Scientist: The target is a Longin domain-containing protein from Peronosporaceae, possibly just one domain of it: MSIFYCVVANSHCPLAEHSNGGDKSMNEFAQKLLKKLNLAEDAVESMDFDGKTYSYRVDNEVAYVCVTNAAFGKSSAALFLKHINQLFDNQFGIRGKATKLKLDMNRDFAPTLKKQMVSLERQ

The starting nanobody, numbered sequentially like the target, is: EVQLVESGGGLVQTGGSLRLSCTASGSPISSYAMGWYRQVPGTQYELVAGIFRIGITKYEDSVKGRFTISRDNAKNTLYLQMNSLKPEDTGMYYCAGGASFSDPSSWGQGTQVTVSS

Modelled complex:
């Protein structure tokens, strides 16, 4: 069970990301997904594409996206993203939806993404 | 439930173009992963082109660059633009939708595409 990639973005840009053994094509698909999302409406969904599962959560105009293998499970991916959402909100509050600086929170939040992604792979 | 009716098939020469339409009723097509399928010899249907609920598209390798799937949510209609057609593209094309592309819950009756030399 693996989480290969996670990215957090607002309506302006990506804010933080981490890749855990994923390839560049997975990152590119996740960025394309972010451009298609309507961040004005809260949502949770998973999509199967090319042997991977792409899951997203939109909450309060911030998007949380992860890429997993099928074995990880869609319900587990949704719970993971909910947890990332809670951690992100606790640390950044309204700054997360307001900033226009690409990867503004990356230095501060990418280690958190990595820790959470590695932790769930051991279960 | 969603009901699906295909149209736009026909006879065309190699190199020609066709545009297939699939008009839906009963439910919005925006609620489904929608696709165009053709029957593979030996009973299986294969996805030719699909569009996820969110609007991202995917294509079978043999049609990439030649076929374009699109939808018009206001008209509740799915389209397949088929360019640079080859005899190998000949077949019955079905519009279908569901939660995923692997097991659509609703199917149209099909429209025939015939590509002559």
């Amino acid at each position: 069970m693996s989480i290969f990639y996670c990215v957090v973005a607002n309506s302006h840009c990506p804010l933080a990301e981490h890749s855990n053994g994923g390839d560049k094509s997975m990152n590119e698909f996740a960025q394309k997904l972010l451009k298609k999302l309507n961040l004005a409406e809260d949502a949770v969904e998973s999509m199967d594409f090319d042997g991977k599962t792409y899951s997203y959560r939109v909450d309060n105009e911030v998007a949380y996206v992860c890429v997993t293998n099928a074995a990880f499970g869609k319900s587990s991916a949704a719970l993971f993203l909910k947890h990332i959402n809670q951690l992100f909100d606790n640390q950044f509050g309204i700054r997360g939806k307001a900033t226009k600086l690409k990867l503004d929170m990356n230095r501060d939040f990418a280690p958190t993404l990595k820790k959470q992604m590695v932790s769930l792979e051991r279960q | 439930e969603v009901q699906l009716v295909e149209s736009g098939g026909g006879l065309v020469q190699t190199g020609g173009s066709l545009r297939l339409s699939c008009t839906a009723s009963g439910s919005p097509i925006s609620s489904y992963a929608m696709g165009w399928y053709r029957q593979v010899p030996g009973t299986q249907y294969e996805l030719v082109a699909g569009i996820f609920r969110i609007g991202i598209t995917k294509y079978e390798d043999s049609v990439k660059g030649r076929f374009t799937i699109s939808r018009d949510n206001a008209k509740n209609t799915l389209y397949l633009q088929m360019n640079s057609l080859k005899p190998e593209d000949t077949g019955m094309y079905y519009c279908a939708g569901g939660a995923s592309f692997s097991d659509p819950s609703s199917w149209g009756q099909g429209t025939q595409v015939t590509v002559s030399s």

Colleague: All structures and binding effects here are computed, and would need experiments to confirm them.

Scientist: The first round is A to T at position 33, in the binder's CDR1, where the alanine has no steady target contact. Is the variant predicted to be a poorer binder?

Colleague: No, about equivalent. The threonine only grazes target E45, apparently adding little. The starting design remains the current lead.

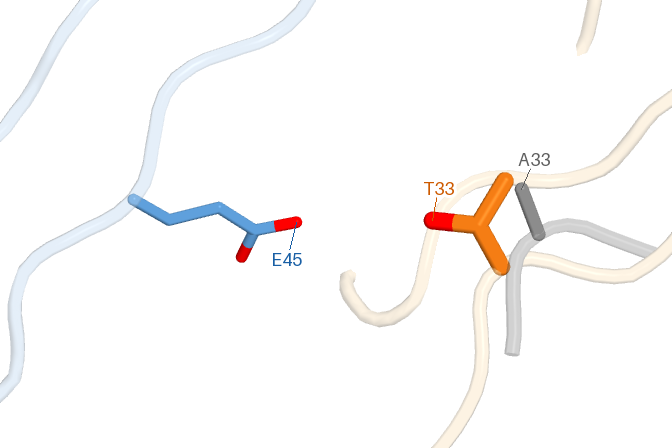
A to T at position 33 near target E45, with the old side chain gray, the new one orange and target residues blue. The close-ups each come from a single predicted structure, whose polar contacts are dashed; the description keeps to bonds found in a majority of the models.

Scientist: Is K to V at position 58 bad news for predicted binding? That CDR2 lysine rests against target F49.

Colleague: No, it's good news, and this becomes the current lead. The valine touches both F49 and F29 on the target. A compact, uncharged side chain probably suits these aromatic rings better than a flexible, charged one.

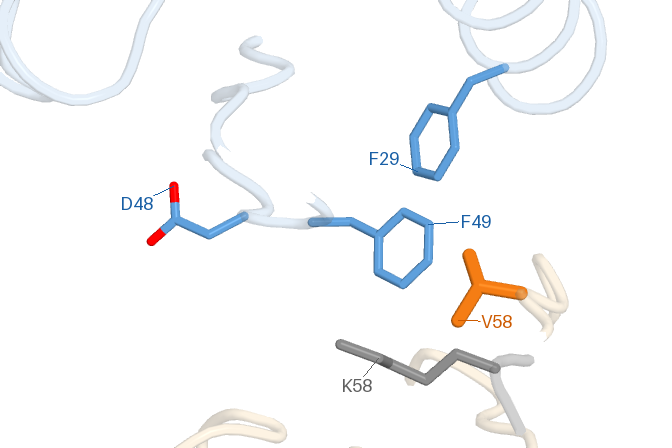
K to V at position 58, with target F29, D48 and F49.

Scientist: In CDR2, I54 contacts target L33 and M47. Does I to M at position 54 leave predicted binding intact?

Colleague: No, it impairs it, so isoleucine stays. Methionine keeps both contacts and adds target K36, so the contacts don't explain the loss. Perhaps the stiffer, branched shape fits better.

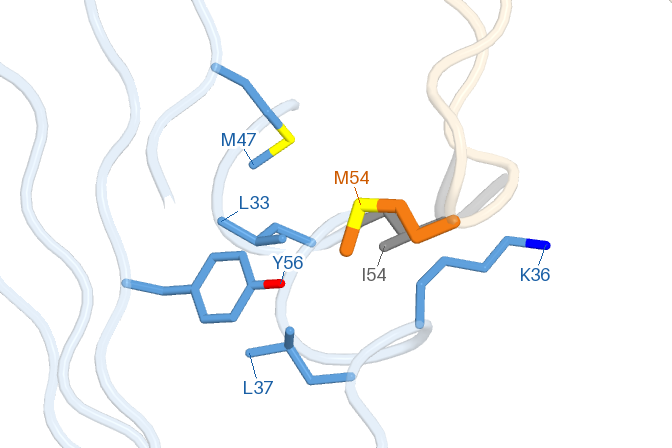
I to M at position 54, with target L33, K36, L37, M47 and Y56.

Scientist: F52, also in CDR2, lies against target F29 and M47. Where does F to I at position 52 land relative to the current lead?

Colleague: Far below it, with no reliable pose predicted. The smaller, branched side chain may be unable to fill the ring's place.

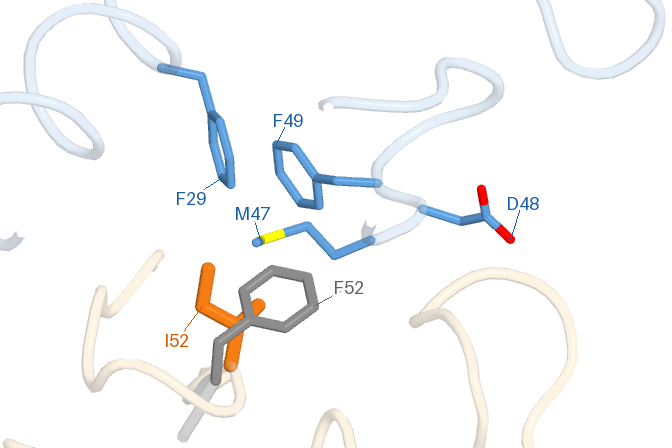
F to I at position 52, with target F29, M47, D48 and F49.

Scientist: Take A to T at position 33 again, now alongside V58. The alanine still has no steady contact. Would ordering it give me a better binder?

Colleague: Yes, a better one by prediction, and it becomes the current lead. The threonine has no steady contact either, but binder I54 picks up target L37 and Y56. The effect may be indirect, through how the loops sit.

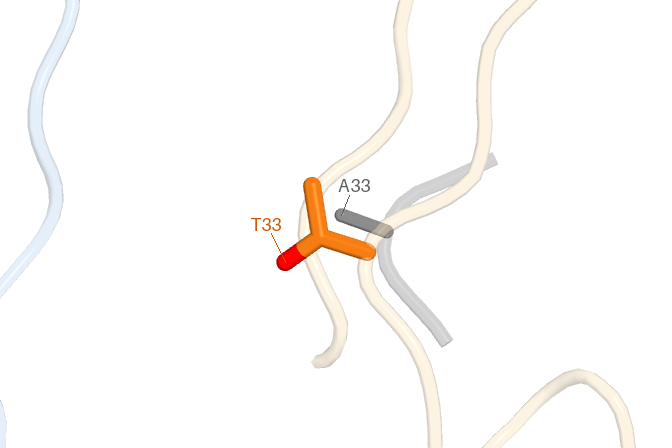
A to T at position 33, with no target residue close enough to be drawn.

Scientist: In CDR3, F101 only brushes target D48. Is F to V at position 101 expected to make a poorer binder?

Colleague: Yes, a poorer one, and it is dropped. Valine brushes D48 too, and the binder's framework residue L47 gains contact with target F49. Neither accounts for the decline.

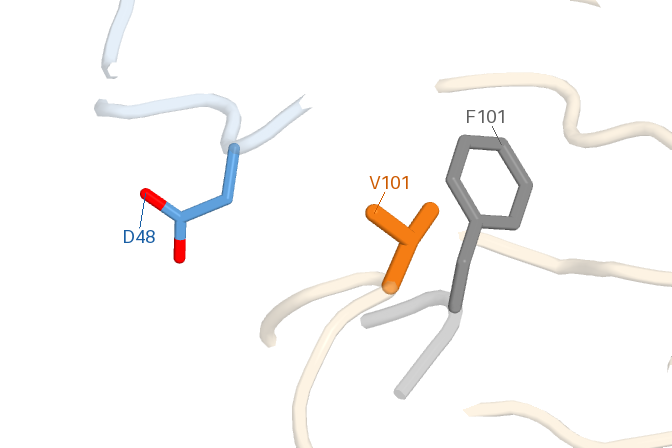
F to V at position 101, with target D48.

Scientist: Is F to M at position 52 bad news, given the ring's contacts with target F29 and M47?

Colleague: Yes, very bad news for predicted binding, and no convincing pose emerges. In this background the interface seems to depend on the ring, so the current lead keeps it.

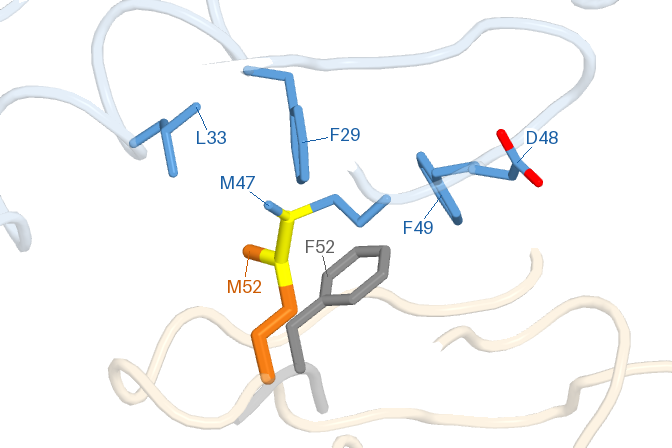
F to M at position 52, with target F29, L33, M47, D48 and F49.

Scientist: This round combines F to M at position 52, G to T at position 98 and F to V at position 101. F52 contacts target F29 and M47, G98 in CDR3 has no steady partner, and F101 brushes target D48. Is predicted binding left intact?

Colleague: Yes, and it improves, so all three enter the current lead. The pose shifts. M52 nestles against target L33, E45, M47 and Y56. T98 grazes target K74, while V101 leans on K74 and makes a backbone hydrogen bond to target S75. Binder T33 now hydrogen-bonds to E45 and touches M47, binder L47 meets target F49, and binder I54 loses target K36.

Two of these mutations hurt alone, so the combination probably works by allowing a different fit. The threonine at 98 is not tried by itself, and no single mutation can take the credit.

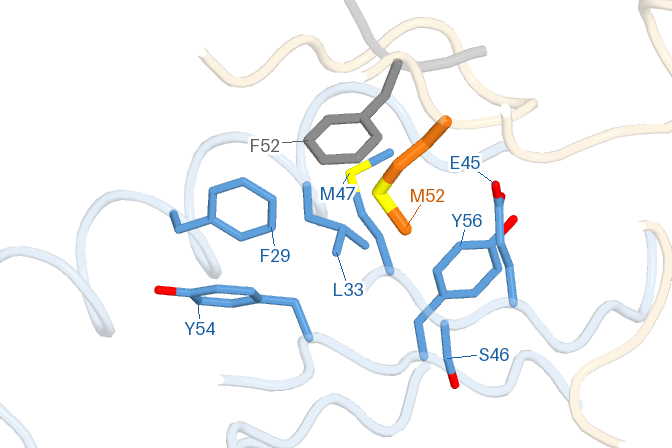
F to M at position 52, with target F29, L33, E45, S46, M47, Y54 and Y56.

Scientist: Now, in CDR2, G to N at position 50, I to V at position 56 and Y to A at position 59. G50 grazes target M47, I56 contacts target F29, K32 and K36, and Y59 grazes target F49. Where does this land?

Colleague: Below the current lead in the predictions, so none is kept. N50 presses on M47 and hydrogen-bonds to the backbone of target D48. V56 trades K32 for target L33, and A59 still grazes F49. The cause can't be singled out, but an added hydrogen bond evidently guarantees nothing.

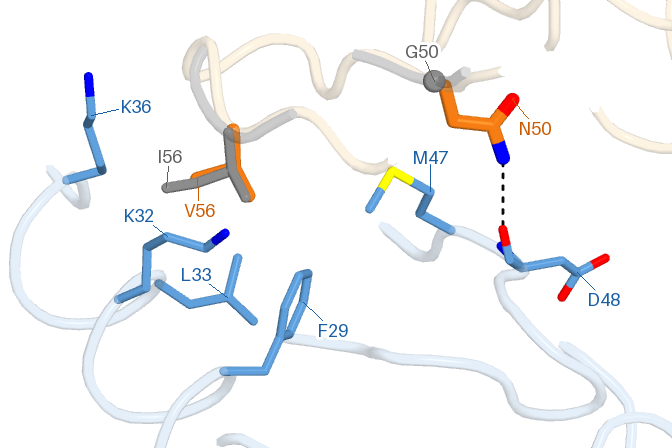
I to V at position 56 and G to N at position 50, with target F29, K32, L33, K36, M47 and D48.

Scientist: Consider I to R at position 54, V to F at position 58 and V to F at position 101. I54 contacts target L33, L37 and Y56; V58 contacts target F29, M47 and F49; V101 holds target K74 and S75. Would ordering this give me a better binder?

Colleague: No, a worse one is predicted, and the current lead stands. R54 forms a salt bridge with target E41, but both it and binder M52 lose L33. F58 adds target Y54, while F101 has no steady contact. The losses plausibly outweigh the gains, though the three mutations can't be separated.

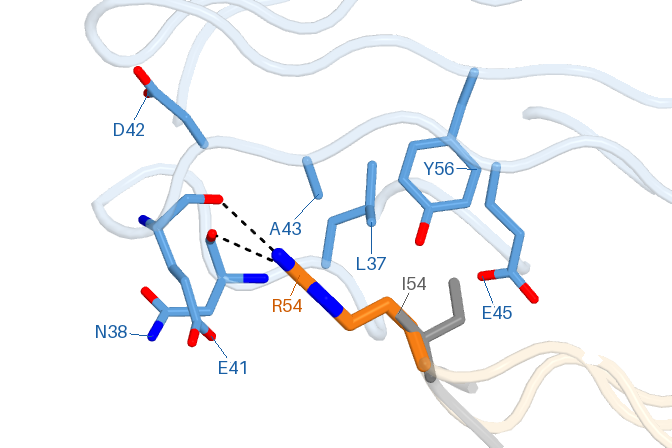
I to R at position 54, with target L37, N38, E41, D42, A43, E45 and Y56.

Scientist: R53 in CDR2 lies along target E45, making a salt bridge and a backbone hydrogen bond with it, and also bonds to the backbone of target V44. Is R to D at position 53 modelled as a poorer binder?

Colleague: Yes, far poorer, with no dependable pose. Aspartate is short and brings a negative charge toward E45, likely turning attraction into repulsion. Arginine stays.

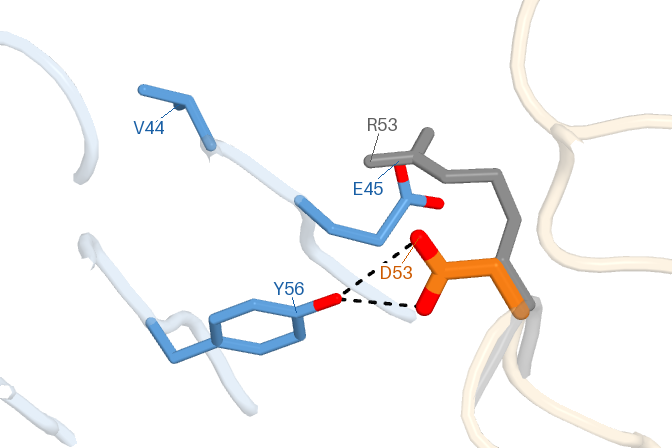
R to D at position 53, with target V44, E45 and Y56.

Scientist: Y59 makes only glancing contact with target F49. Is Y to H at position 59 bad news for predicted binding?

Colleague: No, it's good news, and histidine joins the current lead. It touches F49 just as lightly, so the contacts leave the gain unexplained.

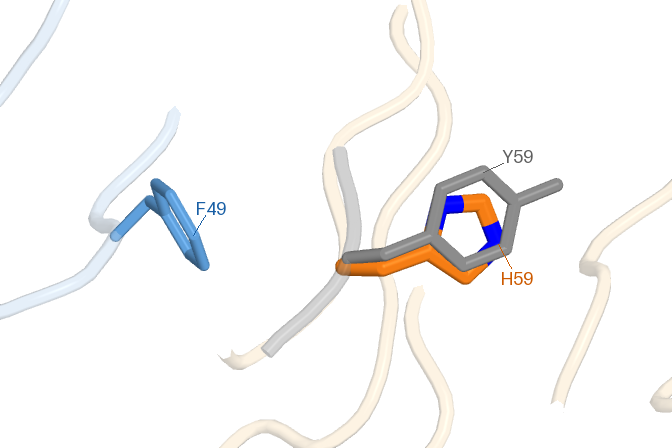
Y to H at position 59, with target F49.

Scientist: Next come T to H at position 33, I to W at position 54 and T to Q at position 98. T33 bonds to target E45 and touches M47, I54 contacts target L33, L37 and Y56, and T98 grazes target K74. Does binding stay intact?

Colleague: No, the prediction is severe impairment, without a trustworthy pose, so all are dropped. Each new side chain is larger, which suggests crowding, but I can't say where.

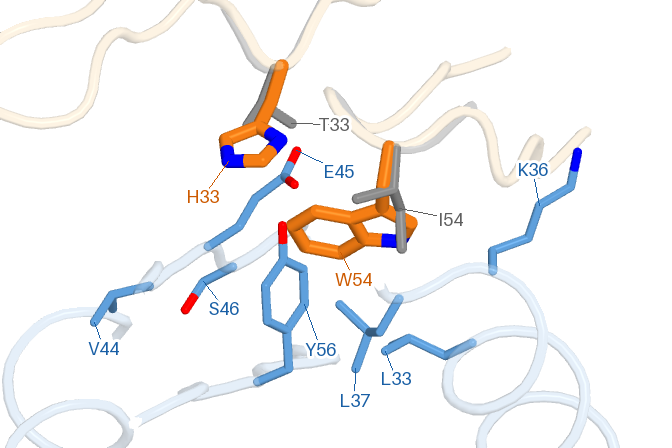
I to W at position 54 and T to H at position 33, laid onto the earlier design's pose, with target L33, K36, L37, V44, E45, S46 and Y56.

Scientist: V58 sits against target F29, M47 and F49. Where does V to T at position 58 land?

Colleague: It is computed to fall far below the current lead. Threonine has nearly the same shape and keeps those neighbours, but swaps a methyl for a hydroxyl. Burying that polar group among hydrophobic side chains is probably costly.

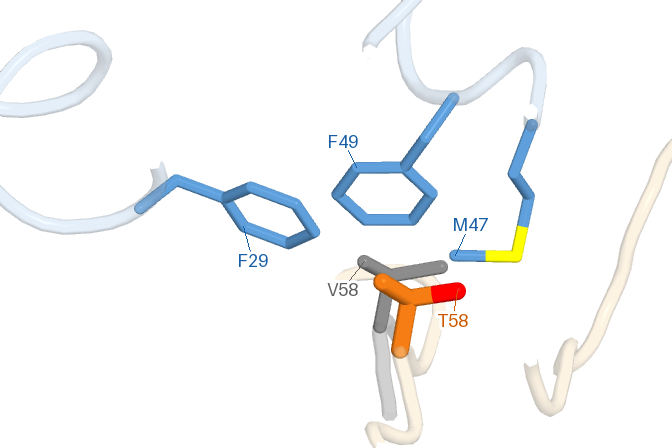
V to T at position 58, with target F29, M47 and F49.

Scientist: M52 now contacts target F29, L33, E45, M47 and Y56. Would ordering M to F at position 52 give me a better binder?

Colleague: No, a much worse one by prediction, so methionine stays. The ring misses L33, and binder V101 loses target K74. Binder L47 gains target M47, but binder D61 comes near the like-charged target D50. Flexible methionine seems to suit the shifted pose, as phenylalanine suited the earlier one.

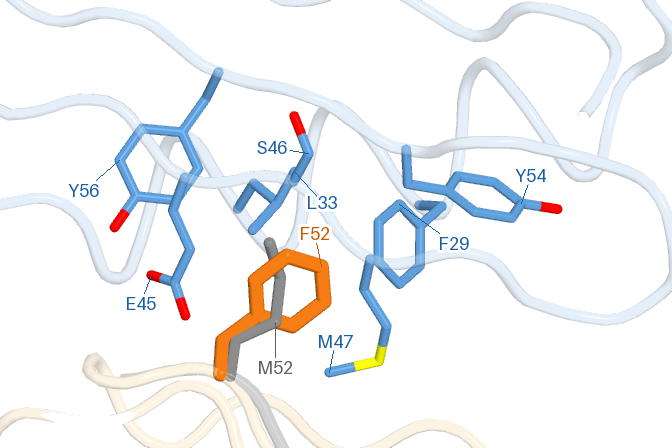
M to F at position 52, with target F29, L33, E45, S46, M47, Y54 and Y56.

Scientist: What about R to F at position 53, replacing the arginine that engages target V44 and E45? Is that a poorer binder?

Colleague: Yes, predicted to be far poorer, and not kept. Phenylalanine retains the packing and backbone hydrogen bond with E45, but loses the salt bridge and the bond to V44. Bulk apparently can't replace arginine's charged, hydrogen-bonding tip.

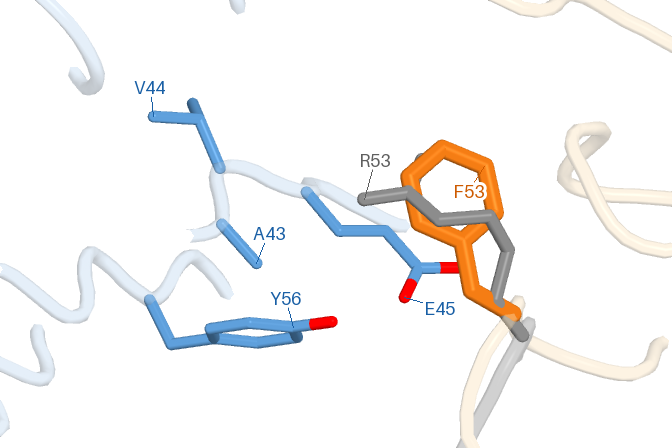
R to F at position 53, with target A43, V44, E45 and Y56.

Scientist: Is T to A at position 33 bad news, with the threonine bonding to target E45 and resting on M47?

Colleague: Yes, modelled binding drops sharply, so threonine stays. Alanine has no hydroxyl to offer and only skims both residues. A position that first made little difference now appears to be an anchor.

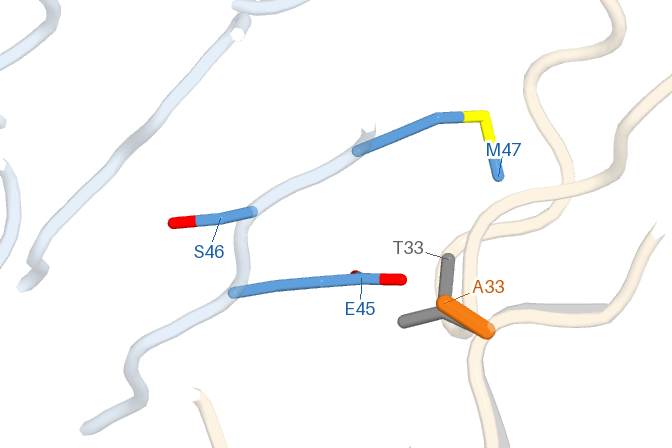
T to A at position 33, with target E45, S46 and M47.

Scientist: Does R to N at position 53 leave binding intact, given the arginine's hold on target V44 and E45?

Colleague: No, predicted binding suffers badly and no credible pose appears, so the current lead is unchanged. Asparagine is polar but short and neutral. With aspartate and phenylalanine also failing, the position likely needs reach and positive charge.

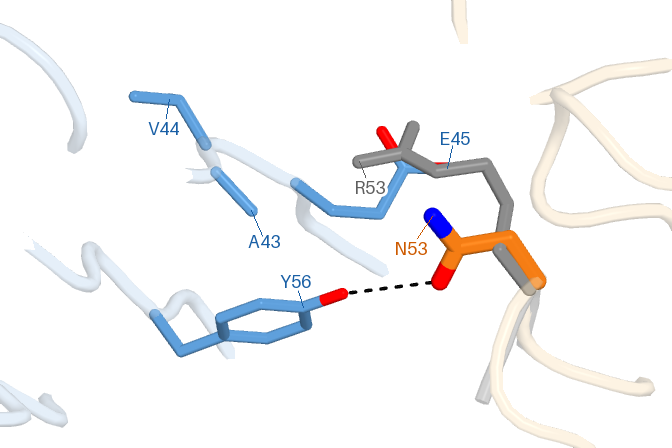
R to N at position 53, with target A43, V44, E45 and Y56.

Scientist: Take T to S at position 33, V to I at position 58 and T to S at position 98. T33 engages target E45 and M47, V58 contacts target F29, M47 and F49, and T98 grazes target K74. Where does this land?

Colleague: Far below the current lead in the predictions. S33 keeps the E45 hydrogen bond but loses M47. I58 and S98 keep their predecessors' partners, and binder E60 gains target F49. The missing methyl at 33 or extra bulk at 58 could be responsible, but neither is isolated.

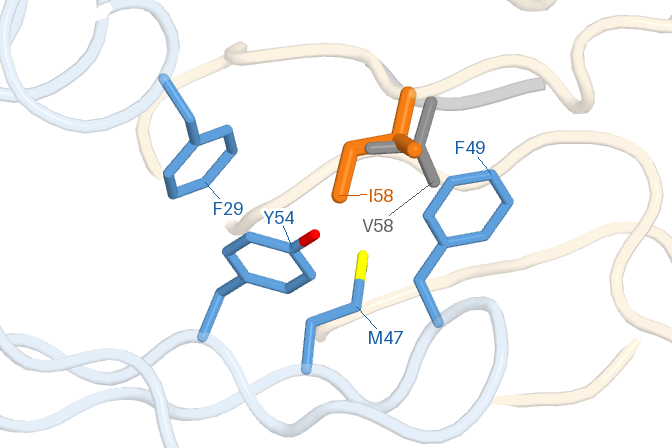
V to I at position 58, with target F29, M47, F49 and Y54.

Scientist: Which design is best overall?

Colleague: The lead from round twelve, carrying T33, M52, V58, H59, T98 and V101. It has a confidently modelled interface and is predicted to bind far better than the start: EVQLVESGGGLVQTGGSLRLSCTASGSPISSYTMGWYRQVPGTQYELVAGIMRIGITVHEDSVKGRFTISRDNAKNTLYLQMNSLKPEDTGMYYCAGTASVSDPSSWGQGTQVTVSS

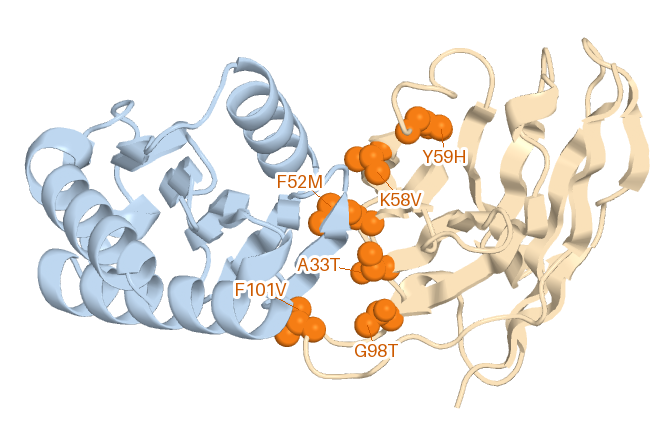
The whole final complex, with the target pale blue, the binder pale orange and side chains that differ from the start as orange spheres.

Scientist: So what does this target want from a binder?

Colleague: The predictions favor hydrophobic cover for target F29, L33, L37, M47, F49 and Y56, mainly from CDR2. That means flexible methionine at binder position 52 in the final pose, isoleucine at 54 and 56, and small, nonpolar valine at 58, with framework L47 also against F49. Beside that patch, they favor two partners for target E45: arginine at binder position 53 for the salt bridge, and threonine at 33 for a hydrogen bond plus contact with M47. Binder V101 adds contact with target S46 and K74, though it is favored only in combination, and histidine at 59 helps for unclear reasons.

They disfavor losing the arginine at 53, shrinking 33 to alanine, putting a hydroxyl at 58 and restoring the ring at 52 once the pose has shifted. Every tested replacement of I54, alone or in company, also fares worse. Preferences can change with the pose, so a mutation that disappoints alone may deserve another look in combination.